Substitutions in a minibinder against a DUF503 domain-containing protein

The target was a DUF503 domain-containing protein from a Marinimicrobia bacterium.

Target sequence: MAVGILHLELRLLSPRSLKEKRSILKPLKNYLQKTHGVSVAEVEHQDSWQLTGLEIALVSNDRSFLQTALSQLSRSLENKFPVMLSREQVELR

Starting binder sequence: NNEDEDEDDTEAGRKRRAREQIPIARAEIEQFRAMIRAGTLSPVDRRKARSFIRSDEQLIAHLERLL

Predicted complex (target, then binder):
């Protein structure tokens, strides 16, 4: 059994307040959780309206599945939400 | 003109990114389909793989409308 962790830093393109940041992040987190069955938490930049640091976790016995799935998520987010990828790292444990 | 730093906000930039991203999404779909055909995924992971395929299919449809 392995745990895949996707470490993302995203720049949010539109918000001018933490309230506006939450209005982007809530649907983004819901999309990840409901569409792909992953766990997601904001772990950095909670006090910034321009940045968010996310950790996304997925458990599987198949390492190729973990790598493919987690790599897809970052491209999906950039195309679906008003965000730009700043940093991305996939970690398999 | 060397001031294309915010290319994502132009029509030409969005179309160029779409042309680059569509083949990547198609390759991901085939990777998930190959894993399903191989029969190596747990039932939970098989459902998730199908969900990732749907997500890439929707992405391709969206990107193709930009072209």
């Amino acid at each position: 059994m392995a745990v895949g962790i996707l470490h993302l830093e995203l720049r949010l393109l539109s918000p001018r307040s933490l309230k506006e940041k939450r209005s982007i992040l809530k649907p983004l987190k819901n999309y990840l959780q409901k569409t792909h069955g992953v766990s997601v938490a904001e772990v950095e930049h909670q006090d910034s309206w321009q940045l968010t640091g996310l950790e996304i976790a997925l458990v599987s016995n198949d390492r190729s599945f973990l790598q493919t799935a987690l790599s897809q998520l970052s491209r999906s987010l950039e195309n679906k939400f008003p965000v730009m990828l700043s940093r991305e790292q996939v970690e398999l444990r | 003109n060397n001031e294309d730093e915010d290319e994502d906000d132009t029509e030409a930039g969005r179309k160029r990114r779409a042309r680059e991203q569509i083949p990547i999404a198609r390759a991901e779909i085939e990777q998930f389909r190959a894993m399903i055909r191989a029969g190596t995924l747990s039932p939970v992971d098989r459902r998730k793989a199908r969900s990732f395929i749907r997500s890439d299919e929707q992405l391709i449809a969206h990107l193709e409308r930009l072209l």

All structures and outcomes below are a model's predictions, not laboratory measurements.

The first variant combined D8W, I24D and K48F. Binder D8 had no steady contact, I24 lay against target R75, and K48 touched target L58 and F65 while hydrogen-bonding to the G37 backbone. Computed binding went down. W8 reached target L13 and P82, and F48 met H36, L58, F65 and A69, but D24 lost R75. The binder also shifted, bringing its D45 near the like-charged target D62, which may have offset the added packing.

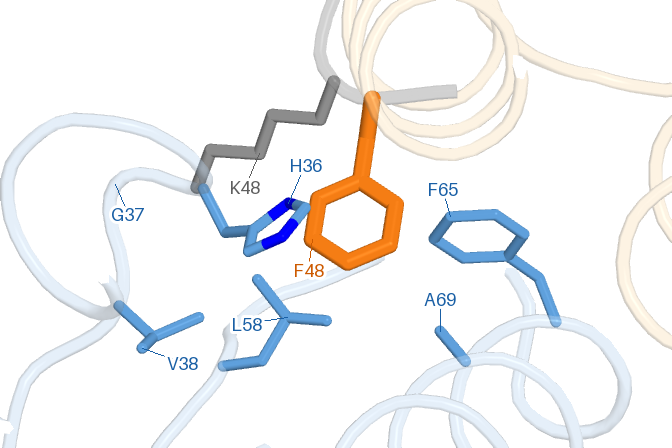
K48F with target H36, L58, F65 and A69, the old side chain in gray, the new one in orange and target residues in blue. The close-ups each come from a single predicted structure, whose polar contacts are dashed; the text follows the consensus of the predictions, so the two can differ.

E3N replaced a residue in the binder's first helix that had no stable target contact. Computed binding stayed about the same. N3 made no lasting contact either, although binder E28 newly touched target T68. The starting sequence remained the working design.

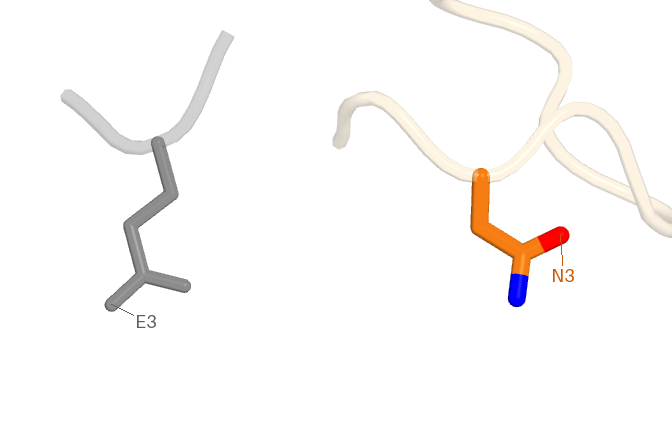
E3N, with the old binder laid onto the new pose and no target residue close enough to draw.

D4E lengthened the neighboring side chain, which also lacked a steady contact. There was no appreciable change in computed binding. E4 kept the negative charge and stayed clear of the target, which probably explained the indifference.

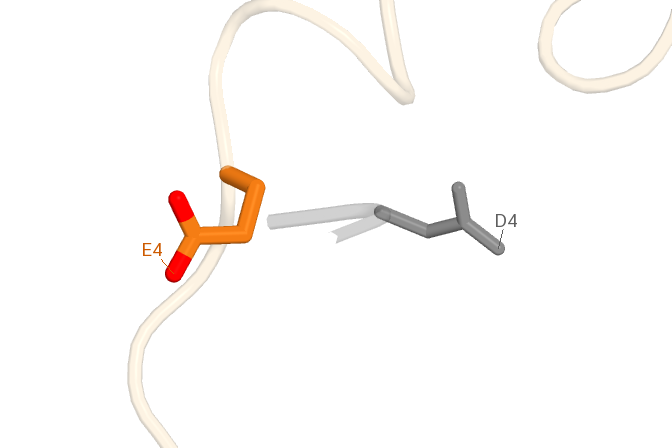
D4E, with the old binder overlaid on the new pose and no target residue within drawing range.

Q21D, M35L and F52M were tested together. In the binder's second helix, Q21 had hydrogen-bonded to target N79 and M35 had touched S64 and F65; in its third, F52 had nestled among target H36, F65, A69, Q72 and L73. The variant lowered computed binding. L35 kept its partners, but D21 lost the hydrogen bond, and M52 gave up F65 and L73 while gaining a backbone hydrogen bond to Q72. A flexible methionine may have filled this largely nonpolar site less well than a ring.

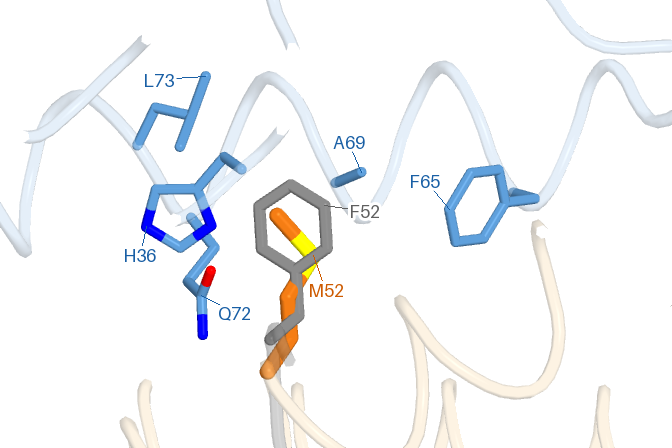
F52M with target H36, F65, A69, Q72 and L73.

The next variant carried D8E, F32A and L41Y. Binder D8 had no regular partner, F32 covered target F65, T68 and A69, and the loop residue L41 rested on target D62 and F65. Computed binding fell. The binder adopted a different pose, with A32 grazing target R11, Y41 against M84 and E8 unengaged. Altering both nonpolar side chains around target F65 plausibly removed an anchor.

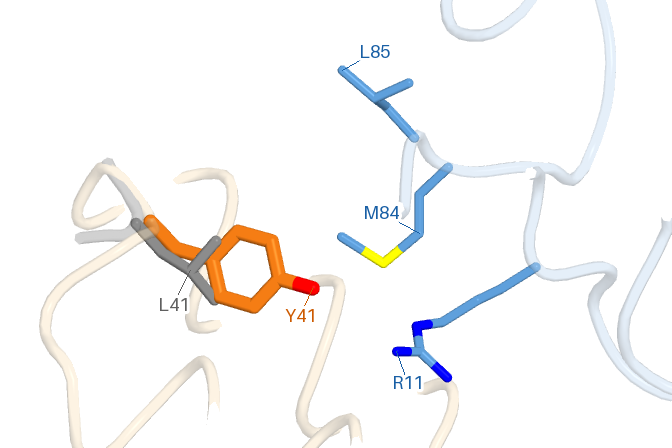
L41Y with target R11, M84 and L85, the old binder laid onto the new pose.

I24V, E28H and K48E followed. Binder I24 had touched target R75, E28 had formed a salt bridge with R75 and leaned on Q72, and K48 had contacted G37, L58 and F65. Computed binding dropped sharply. The model could not place the binder reliably, so new contacts were unknown. Losing the salt bridge or putting an acid beside nonpolar target residues could each have contributed.

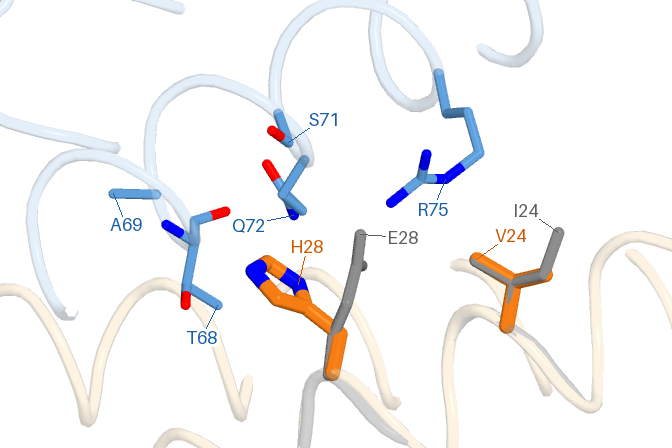
E28H and I24V near target T68, Q72 and R75, the variant laid onto the earlier design's pose.

D45S changed a residue in the binder's third helix that hydrogen-bonded to target S60 and lay against F65. This substitution alone sent computed binding far down. No dependable pose emerged. Serine is shorter and uncharged, and may have been unable to hold the target's S60 strand as the carboxylate did.

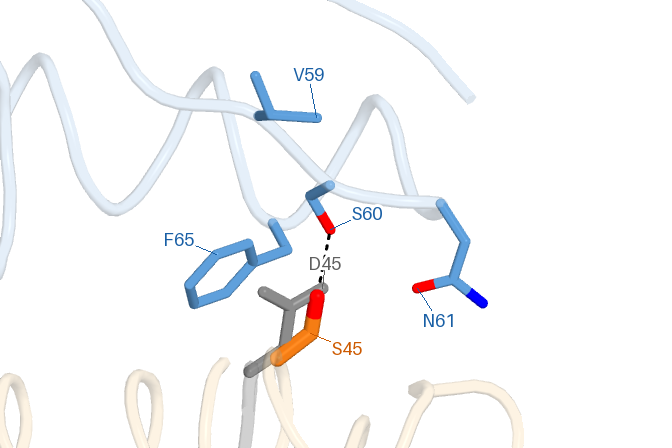
D45S with target V59, S60, N61 and F65.

Another variant joined F32N, F52M and L59I. Both binder phenylalanines had contacted target F65 and A69, and L59 had touched target N79. A large fall in computed binding followed. The binder's placement became uncertain. Removing both rings probably stripped the interface of much of its nonpolar center, though no single substitution could be blamed.

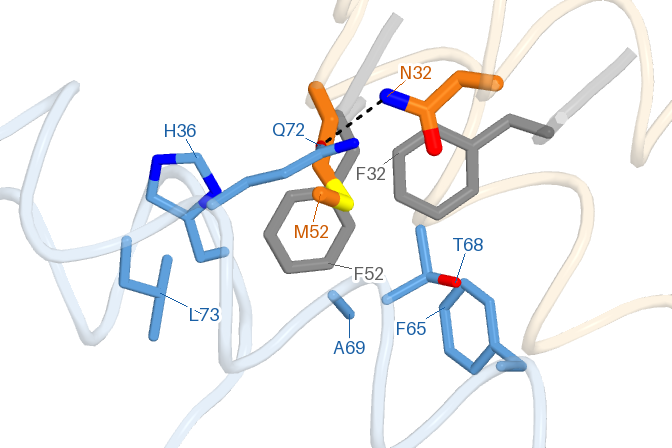
F52M and F32N with target H36, F65, T68, A69, Q72 and L73.

K48S shortened the binder lysine that touched target L58 and F65 and bonded to the G37 backbone. Computed binding went up, and the variant became the working design. S48 kept only F65. Binder V44 now met target H36, F52 moved from H36 to T35, and S51 lost its hydrogen bond to the T35 backbone. A small side chain may have let the third helix settle better, without holding a charge against nonpolar surface.

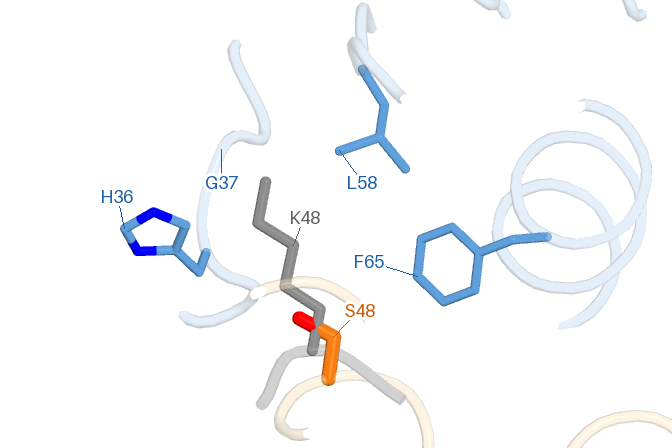
K48S with target H36, G37, L58 and F65.

F32Y, D45T and D56G were then applied to this design. Binder F32 had lain over target F65, T68 and A69, D45 had engaged S60 and F65, and D56 now only brushed Q72. The combination brought computed binding down. Y32 added a hydrogen bond to target Q72, T45 kept both partners and G56 remained marginal, while binder Q31 and M35 lost packing against target T68. The contacts offered no clear cause, although glycine tends to destabilize helices.

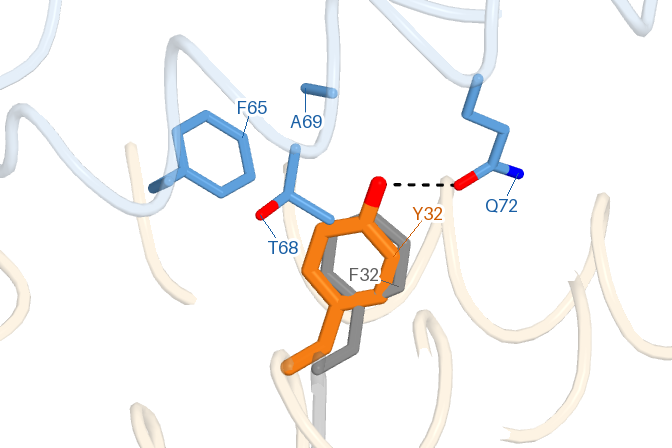
F32Y with target F65, T68, A69 and Q72.

The next substitutions were E28G, F52Y and L59R. Binder E28 had paired with target R75 and touched Q72, F52 had sat among T35, F65, A69, Q72 and L73, and L59 had skimmed N79. Computed binding went down steeply. In a shifted pose, Y52 hydrogen-bonded to target H36 but left F65, R59 lay against R75 and N79, and G28 made little contact. Removing an acid and adding a positive charge near target R75 was probably unfavorable.

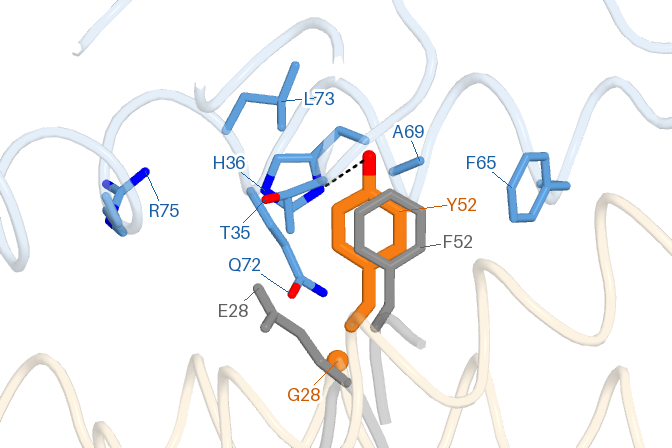
F52Y and E28G with target H36, F65, A69, Q72, L73 and R75.

E28W, Q31N and S55L came next. Binder E28 had contacted target Q72 and R75, Q31 had hydrogen-bonded to T68, and S55 had only grazed Y31 and Q72. For this variant, computed binding declined. W28 lay against target Q72 and R75 without a salt bridge, the shorter N31 lost T68, and L55 met Y31 and T35. The added nonpolar contact apparently did not compensate for the lost polar bonds.

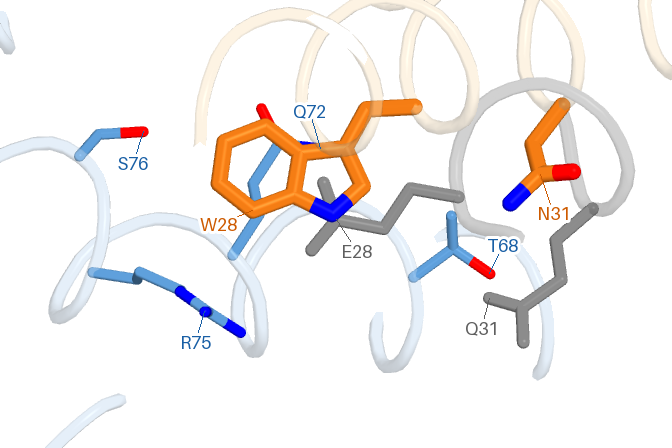
E28W and Q31N with target T68, Q72, R75 and S76.

A further variant combined E7Q, S55E and L59I. Binder E7 had no steady partner, S55 was in faint contact with target Y31 and Q72, and L59 just reached N79. Computed binding rose, making this the working design. E55 hydrogen-bonded to target Y31 and formed a salt bridge with K80, while I59 fitted against R75, S76 and N79. Q7 stayed unengaged, and binder Q21 gained a hydrogen bond to target E78. Firmer attachment of the third helix's end was a likely reason, but the substitutions were not separated.

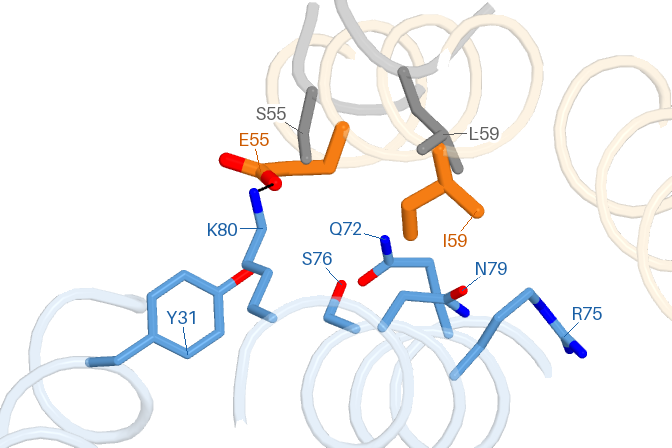
S55E and L59I with target Y31, Q72, R75, S76, N79 and K80.

Q21M replaced the binder glutamine that now hydrogen-bonded to target E78 and N79. The result was a large drop in computed binding. M21 rested on target R75 instead, and binder E28 lost a hydrogen bond to target S71. Methionine is similar in size but lacks the amide, suggesting that hydrogen bonding was what mattered here.

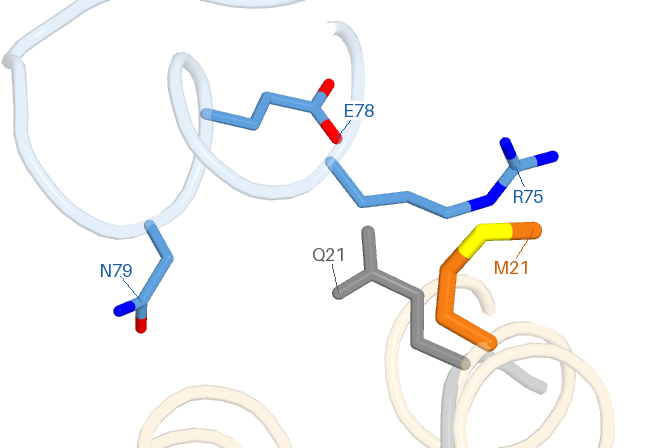
Q21M with target R75, E78 and N79.

F32W enlarged the binder ring that lay over target F65, T68, A69 and Q72. Computed binding decreased. W32 kept most of that packing and hydrogen-bonded to Q72, but binder Q21 lost its bond to target E78, and E28 lost T68 and S71. The bulkier ring may have nudged the second helix away from these partners.

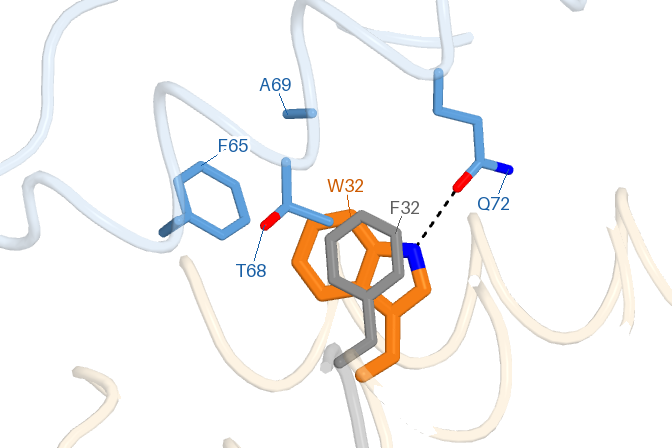
F32W with target F65, T68, A69 and Q72.

I24D, A49V and F52V were introduced together. Binder I24 had touched target R75, A49 had been at the edge of F65, and F52 had spanned T35, F65, A69, Q72 and L73. Computed binding fell a long way. No trustworthy pose was obtained. Valine was probably too small to replace the ring, and it suits helices less well than alanine, though the effect of D24 could not be set apart.

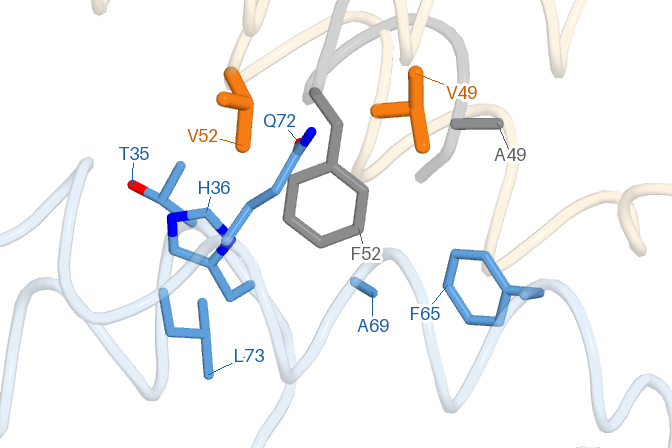
F52V and A49V with target T35, H36, F65, A69, Q72 and L73.

E5P, D45N and S48A made up the next variant. Binder E5 had brushed target R11, D45 had bonded to S60, and both D45 and S48 had touched F65. Together they drove computed binding sharply down. N45 and A48 kept those contacts and P5 had none, while binder L41 lost target D62 and V44 lost H36. These modest differences did not explain the size of the fall; the lost charge at position 45 or a proline in the first helix may have mattered.

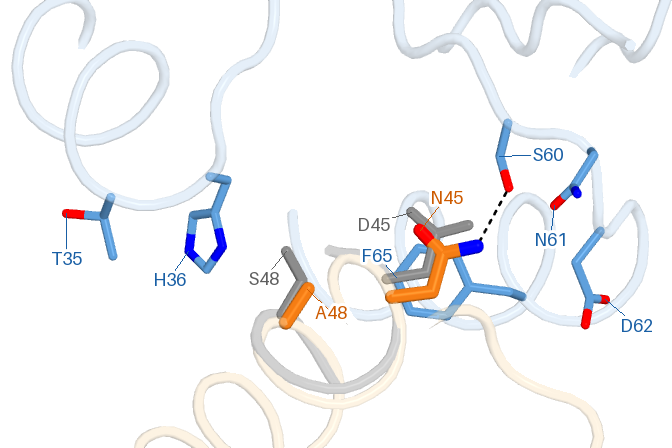
D45N and S48A with target T35, H36, S60, N61, D62 and F65.

E5Y, Q21H and E28M were also tested. Binder E5 had grazed target R11, Q21 had bonded to E78 and N79, and E28 had touched T68 and Q72 while bonding to S71 and R75. Computed binding went down. Y5 found no partner, H21 only skimmed target R75, and M28 kept the packing but neither the hydrogen bond nor the salt bridge. The loss of polar anchors along the second helix was the likely cause.

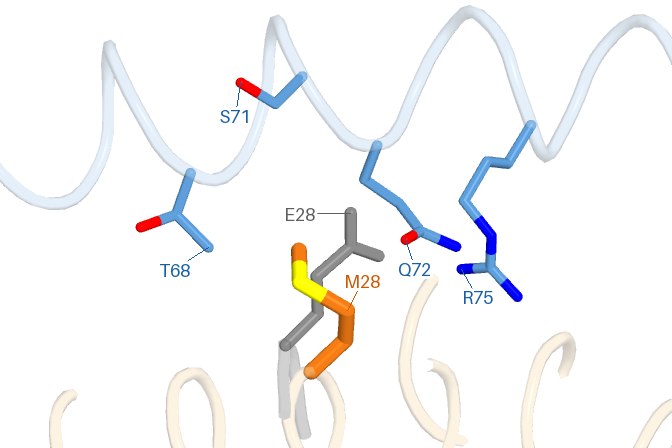
E28M with target T68, S71, Q72 and R75.

The best design overall carried K48S together with E7Q, S55E and L59I. Its computed binding was far above that of the start, and its interface was predicted with confidence.

Final binder sequence: NNEDEDQDDTEAGRKRRAREQIPIARAEIEQFRAMIRAGTLSPVDRRSARSFIREDEQIIAHLERLL

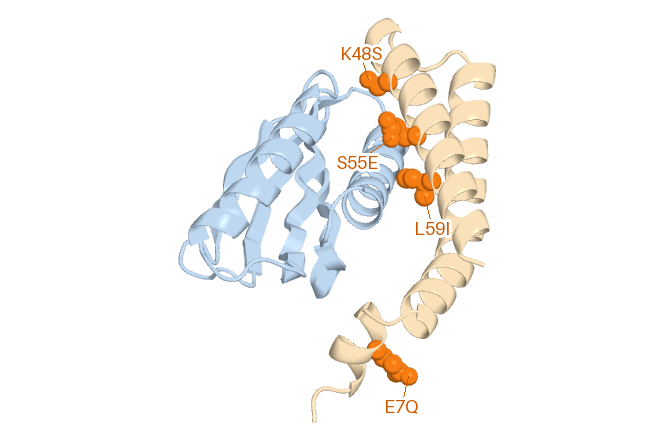
The final complex, with the target in pale blue, the binder in pale orange and side chains that differ from the start as orange spheres.

Against this target, the predictions favored a nonpolar center ringed by polar bonds, presented by the binder's second and third helices. Phenylalanines at binder positions 32 and 52 covered target F65 and A69, supported by M35 and L41. Every variant that replaced either ring lowered computed binding, although only F32W was tested alone. Beside them, a small serine was preferred to lysine at binder position 48.

Around this center, the predictions favored binder glutamine at 21 for target E78 and N79, aspartate at 45 for S60, and glutamate at 28 for S71 and R75, the first two supported by single substitutions. Evidence from combined substitutions also favored binder glutamine at 31 for target T68, glutamate at 55 for Y31 and K80, and isoleucines at 24 and 59 beside R75. Conservative changes at binder positions 3 and 4 made little difference. The predictions argued against shrinking or enlarging the central rings, removing the acids at 28 and 45, and trading polar anchors for nonpolar bulk.